# Side-chain replacements in a minibinder against a DUF4783 protein

How does a helical binder grip a sheet where methionine and aromatic rings lie among amides, hydroxyls and positive charges? Covering the greasy parts also takes water away from polar groups, which then need new partners. That is the problem posed by this site on a DUF4783 domain-containing protein from Sphingobacterium.

Target: MKKWIIVATIFLSFLSSFARGWRQDIAENILSSLRAGNSKDLAKNFASTVSVAVKQEDGVYSKFQAELILNEFFRQNKPSSARIMQKMNSNSSNAYYVFSLKTQREQYRVFTKLIENNDVLYISEIRFEPVPVK

Starting 92-residue minibinder: SELERLLRELDRAEREDNLEEMKKLQLEIIDVVRREFGGGKAFKEVLPTFKWIIEELKAPSPNPREKEIKQAKDYVKALKDIVEEIKEEAAQ

This is the structural model for those sequences.
């Protein structure tokens, strides 16, 4: 009877460790949101205030205002594809993810800076820089 | 060339898990790329990413050495991809 408890405890500890490896990568969440042009899903990753640079918008906004700005951008610039270009996780409190975003009109390099708060990464800065079409 | 030599040395440092050499070589490579390609459009497009790499390479780390080595290899990969992008555009 006690042998079963020990085996179950070891197995549950192993499963718990394995389950942690299934956590969805925030970079994939951002990528999916960019590819879909879904500002609501993208904004789920925002800090409470976020620096946004896209087209004529360049400033620091609330999470809600940033969502509205990006909703308008995606409405006017519908994405056709996106991919991850770089993923650079910090040893401390930052992460830096760079994406390629192709839209109907222009291609962009999307720069995101993330900060950690209570072991969760949030976007603190997002910038859409135009890239010449090749 | 100096860039190709440094890239070979970086590959060796990566294989040997030589953290300090990986960091040193990345900074040297960024400096060479700035000198050789710094006036070009491709360099300007990736400049923000280089600034982030430099910031991270110079920052102190609270992590265990093994974790720091793994993260340094992520930066090596990012740097190599950027350098290849710049070289490809310069060849046009």
């Amino acid at each position: 009877m006690k042998k079963w408890i020990i085996v179950a405890t070891i197995f549950l500890s192993f499963l718990s460790s394995f389950a942690r490896g299934w956590r969805q990568d925030i970079a994939e969440n951002i990528l999916s949101s960019l590819r879909a042009g879904n500002s609501k899903d993208l904004a789920k990753n925002f800090a409470s205030t976020v620096s946004v640079a896209v087209k004529q918008e360049d400033g620091v906004y609330s999470k809600f205002q940033a969502e509205l700005i990006l909703n308008e951008f995606f409405r006017q610039n519908k994405p056709s594809s996106a991919r991850i270009m770089q993923k650079m996780n910090s040893n401390s409190s930052n992460a830096y993810y760079v994406f390629s975003l192709k839209t109907q009109r222009e291609q962009y390099r999307v720069f995101t800076k993330l900060i950690e708060n209570n072991d969760v990464l949030y976007i603190s800065e997002i910038r859409f820089e135009p890239v010449p079409v090749k | 060339s100096e860039l190709e030599r440094l890239l070979r040395e970086l590959d060796r440092a990566e294989r040997e898990d030589n953290l300090e050499e990986m960091k040193k070589l990345q900074l040297e490579i960024i400096d060479v790329v700035r000198r050789e390609f710094g006036g070009g459009k491709a360099f300007k497009e990736v400049l923000p990413t280089f600034k982030w790499i430099i910031e991270e390479l110079k920052a102190p780390s609270p992590n265990p050495r093994e974790k720091e080595i793994k993260q340094a290899k992520d930066y090596v990969k990012a740097l190599k991809d950027i350098v290849e992008e710049i070289k490809e555009e310069a060849a046009q």

All structures and binding changes here come from a computer model's assessment of each interface, and none is measured. Each mutant in this ranked series is built on and compared with the template, the best design so far. Of the residues discussed, those numbered 86 and above belong to the target, and the rest to the binder.

## E45T

Q: E45, on helix 3, forms a salt bridge with target R109. Is E45T affinity-enhancing, affinity-reducing or neutral?

A: Neutral, by prediction, so the template stays. Threonine hydrogen-bonds to R109, which may compensate for the lost charge pair.

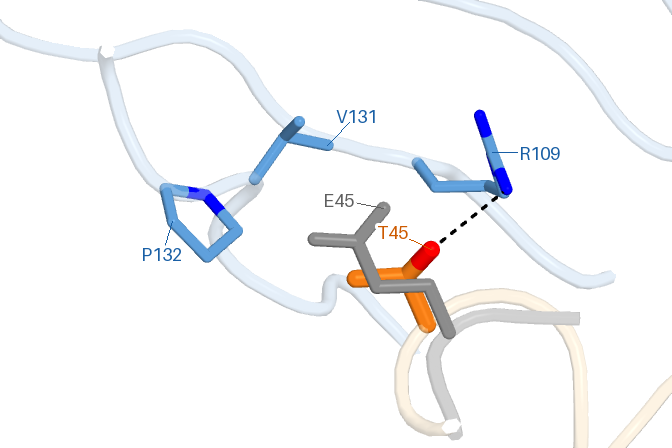
E45T beside target R109, V131 and P132, with the old side chain gray, the new one orange and the target blue. In every panel, a dashed line is a polar contact in that particular model; the text follows the consensus of the predictions, so the two can differ.

## Y75Q

Q: Y75, on helix 4, lies against target M88 and N89 and hydrogen-bonds to the N89 backbone. Y75Q: keep or toss?

A: Toss; predicted binding is far worse. The model cannot place the binder reliably, suggesting that a flexible amide is no substitute for the ring.

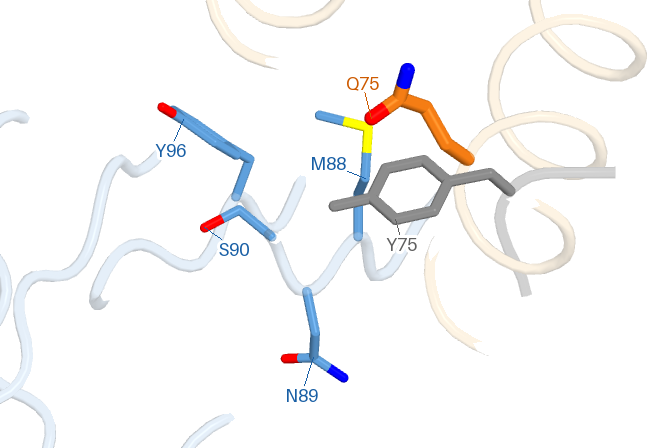
Y75Q with target M88, N89, S90 and Y96.

## E68Q+Q71N

Q: On helix 4, E68 grazes target N91, while Q71 rests on it and hydrogen-bonds to the S90 backbone. How does E68Q+Q71N affect recognition?

A: Modelled recognition improves, and this becomes the template. N71 hydrogen-bonds to N91, Q68 still only grazes it, and binder P62 loses touch with it. The shorter amide may suit this loop, but neither replacement is tested alone.

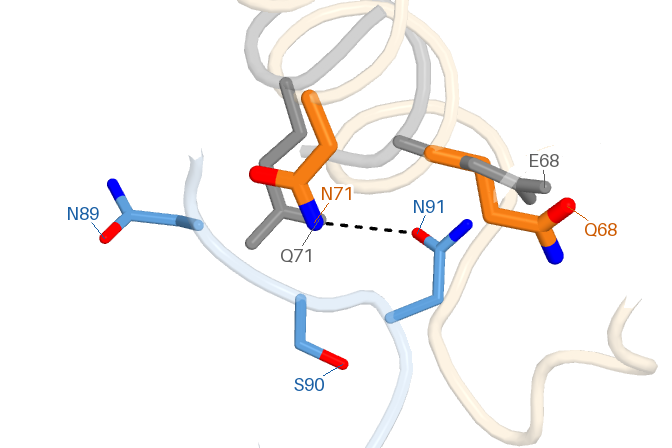
E68Q+Q71N with target N89, S90 and N91.

## A78T

Q: A78, on helix 4, sits against target Q86 and M88. Does A78T strengthen, weaken or preserve binding?

A: It weakens binding greatly, by this estimate, and no dependable pose emerges. Threonine's branch probably crowds a close approach between helix and strand.

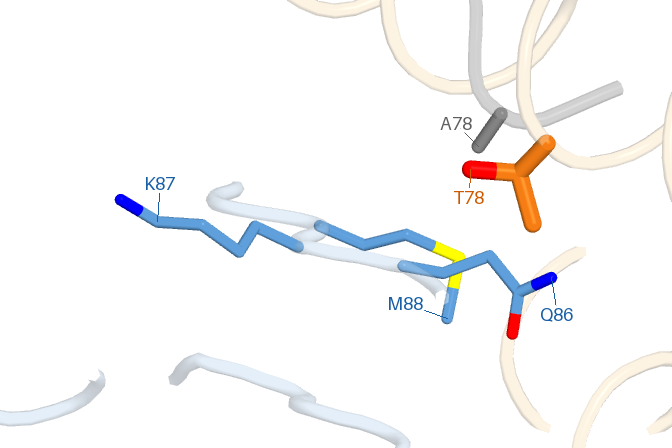
A78T with target Q86, K87 and M88.

## E56L

Q: E56, on helix 3, lies against target S90 and Y96, hydrogen-bonding to both and to the N91 backbone. How should E56L be classified?

A: Strongly affinity-reducing, in the prediction, with no trustworthy pose. Leucine's side chain cannot hydrogen-bond, which likely leaves these polar groups unsatisfied.

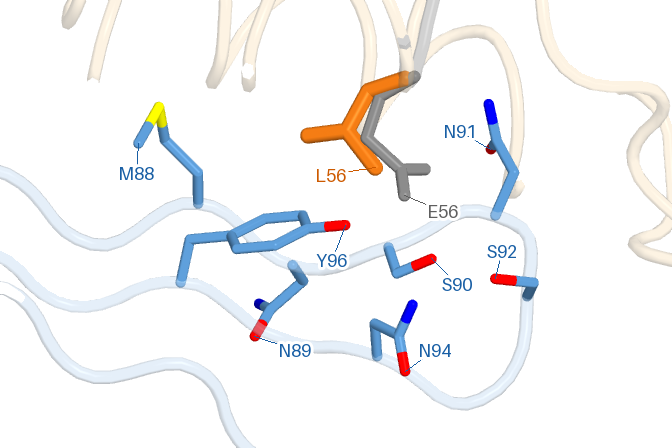
E56L laid onto the template's pose, with target S90, N91 and Y96.

## W52I

Q: W52, on helix 3, covers target Y96, V98 and F111. Keep or toss W52I?

A: Either; predicted binding hardly moves, and the template stays. Isoleucine reaches only Y96. Hydrogen bonds rearrange elsewhere, including a new one from binder D74 to target N89, perhaps offsetting the lost packing.

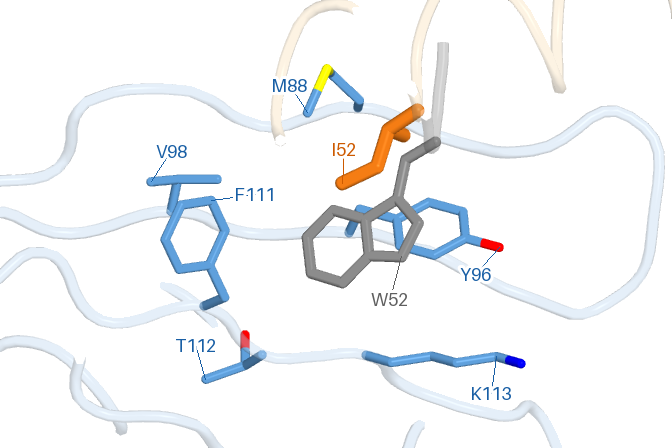
W52I with target Y96, V98 and F111.

## V46N

Q: V46, on helix 3, just brushes target R109. What does V46N do to recognition?

A: Predicted recognition improves greatly, making this the template. N46 hydrogen-bonds to R109, plausibly because its amide oxygen offers an acceptor that valine lacks. Binder T49 also moves from target M88 to a hydrogen bond with Y96, and W52 trades F111 for M88.

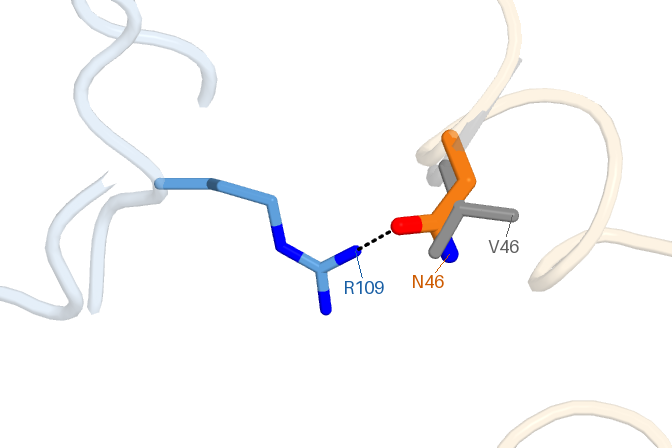
V46N with target R109.

## W52M

Q: W52 now touches target M88, S90 and Y96. What is the best estimate for W52M?

A: Much weaker predicted binding. Methionine touches Y96 and F111, and binder T49 returns from Y96 to M88. Losing the broad ring may matter, but isoleucine is tolerated in an earlier template, so the contacts do not fully explain this.

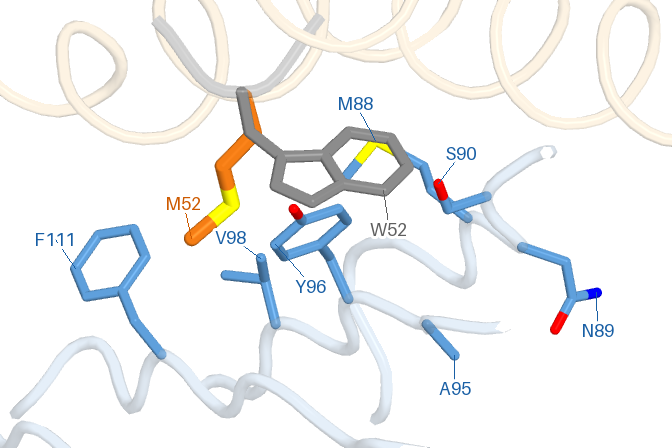
W52M with target M88, S90, Y96 and F111.

## N63S

Q: N63, in a binder loop, leans on target N91 and hydrogen-bonds to its backbone. Does N63S enhance affinity, reduce it or neither?

A: It enhances predicted affinity and joins the template. Serine keeps those contacts, and binder Q68 now settles against N91. The smaller side chain may let its neighbours approach more closely.

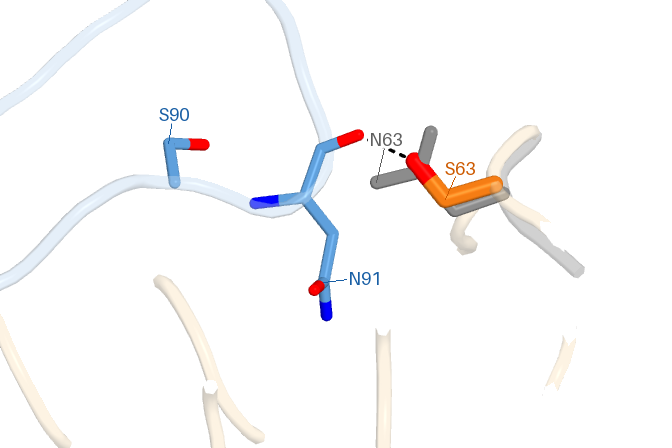
N63S with target S90 and N91.

## K67Y+N71H

Q: On helix 4, K67 skims target S90 and N91. N71 touches N89 and hydrogen-bonds to N91 and the N89 and S90 backbones. K67Y+N71H: keep or toss?

A: Either; computed binding is about the same, so the template stands. Y67 only skims N91. H71 keeps the N91 bond and lies along N89, S90 and N91, possibly making up in packing for the lost backbone bonds.

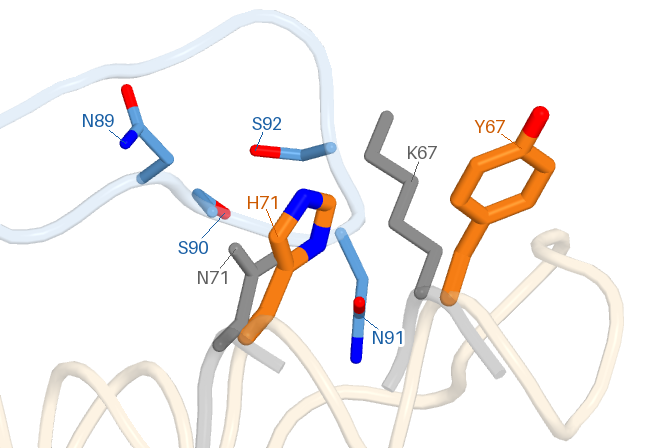
K67Y+N71H with target N89, S90 and N91.

## P48D

Q: P48, on helix 3, rests on target F111. How does recognition respond to P48D?

A: It suffers badly in the model, even though aspartate forms a salt bridge with target R127. The F111 contact disappears, as does a backbone hydrogen bond between binder T49 and target Y96. Nonpolar cover for F111 seems worth more than the charge pair.

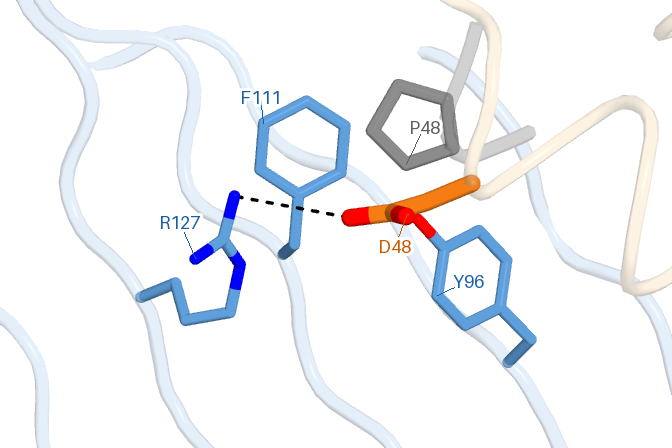
P48D with target Y96, F111 and R127.

## Y75F

Q: Y75 still contacts target M88 and N89 and hydrogen-bonds to the N89 backbone. Will Y75F strengthen, weaken or preserve binding?

A: Strengthen, by this estimate, and it is carried forward. F75 gives up the hydrogen bond but contacts M88, N89, S90 and Y96. Elsewhere, T49 returns from Y96 to M88, W52 regains F111, and S61 hydrogen-bonds to N91. Together with Y75Q, this suggests that the ring matters and the hydroxyl is dispensable.

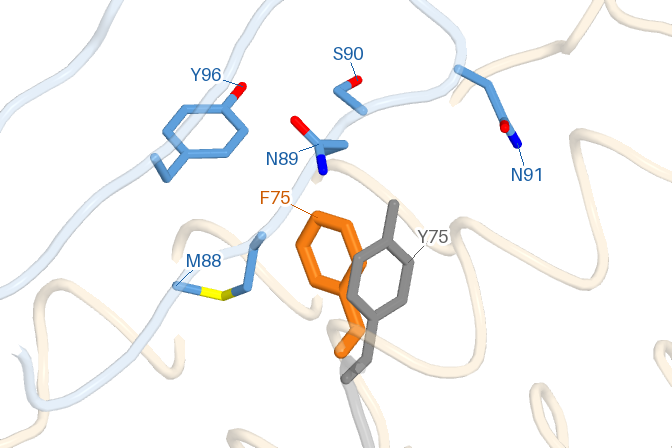
Y75F with target M88, N89, S90 and Y96.

## N46L+W52Q

Q: N46 hydrogen-bonds to target R109, and W52 covers Y96 and F111. How does N46L+W52Q rate for affinity?

A: Predicted affinity falls sharply. L46 touches R109 without a hydrogen bond, and Q52 reaches only Y96. The lost polar bond, the lost aromatic packing or both could be responsible.

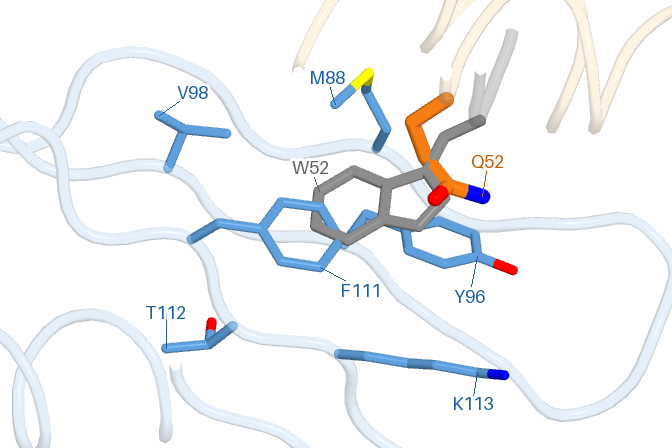
W52Q with target Y96, V98 and F111.

## S63L

Q: S63 hydrogen-bonds to the backbone of target N91. Is S63L one to keep or toss?

A: Either; expected binding is essentially unchanged, and serine stays. Leucine rests against N91, while binder S61 loses its hydrogen bond there. Packing may compensate for polar contacts in this loop.

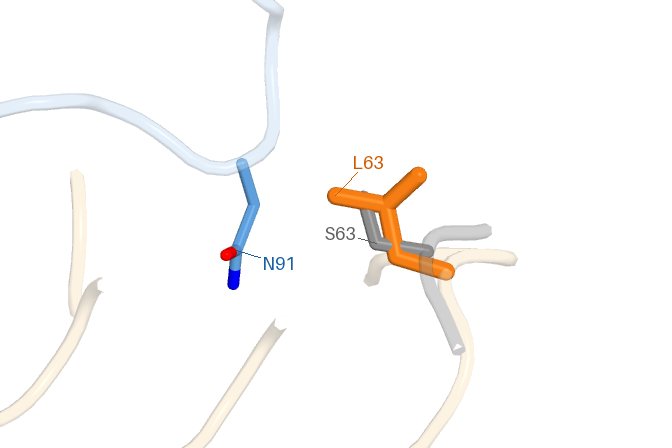
S63L with target N91.

## E45R+E56S

Q: E45 pairs with target R109 and touches V131, while E56 hydrogen-bonds to S90 and the N91 backbone. How does E45R+E56S change recognition?

A: Predicted recognition suffers. R45 keeps V131 but brings positive charge close to R109, and S56 scarcely reaches S90. Either could outweigh a new salt bridge between binder E55 and target K113.

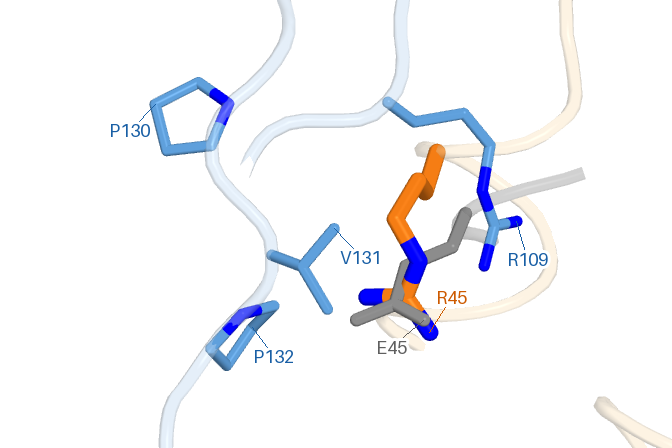
E45R with target R109 and V131.

## A78L

Q: A78 remains tucked against target Q86 and M88. Is binding likely to be stronger, weaker or similar with A78L?

A: Far weaker, by this estimate. Leucine touches M88, but the binder shifts, losing the E45 and N46 links to target R109 and the P48 contact with F111, and meeting R127 and E125 instead. As with threonine, there seems to be too little room.

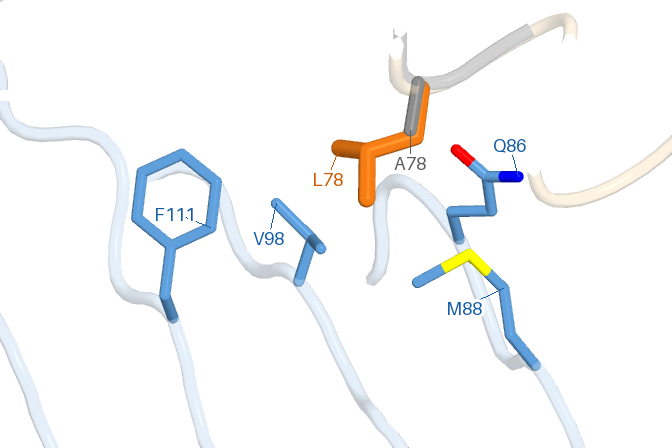
A78L with the old binder laid onto the new pose, beside target Q86, M88, V98 and F111.

## What this target wants

The best design is V46N+N63S+E68Q+Q71N+Y75F, which ranks far above the start and has a confidently predicted interface.

Its sequence: SELERLLRELDRAEREDNLEEMKKLQLEIIDVVRREFGGGKAFKENLPTFKWIIEELKAPSPSPREKQIKNAKDFVKALKDIVEEIKEEAAQ

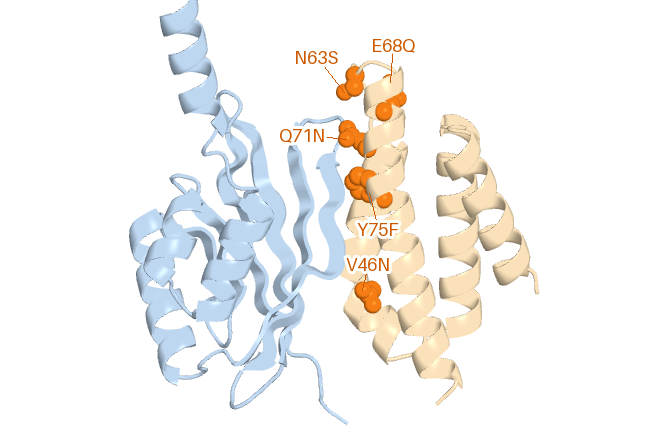
The final complex, with the target pale blue, the binder pale orange and side chains that differ from the start as orange spheres.

The predictions favor a nonpolar centre over target M88, Y96 and F111, built from binder P48, T49, W52 and F75, with a small alanine at 78. Tryptophan is the safest choice at 52, although isoleucine passes in one template.

Around that centre, they favor polar partners. Target R109 is met by the N46 amide and the acids E45 and E85, with threonine tolerated at 45. The target stretch from N89 to N91 is met by hydrogen bonds from E56, S61, S63, N71 and D74, with some latitude at 63 and 71.

The models argue against extra bulk at 78, losing the ring at 75, an acid at 48 and leucine at 56. Positive charge facing R109 also looks unfavorable, though it is only tested alongside another replacement.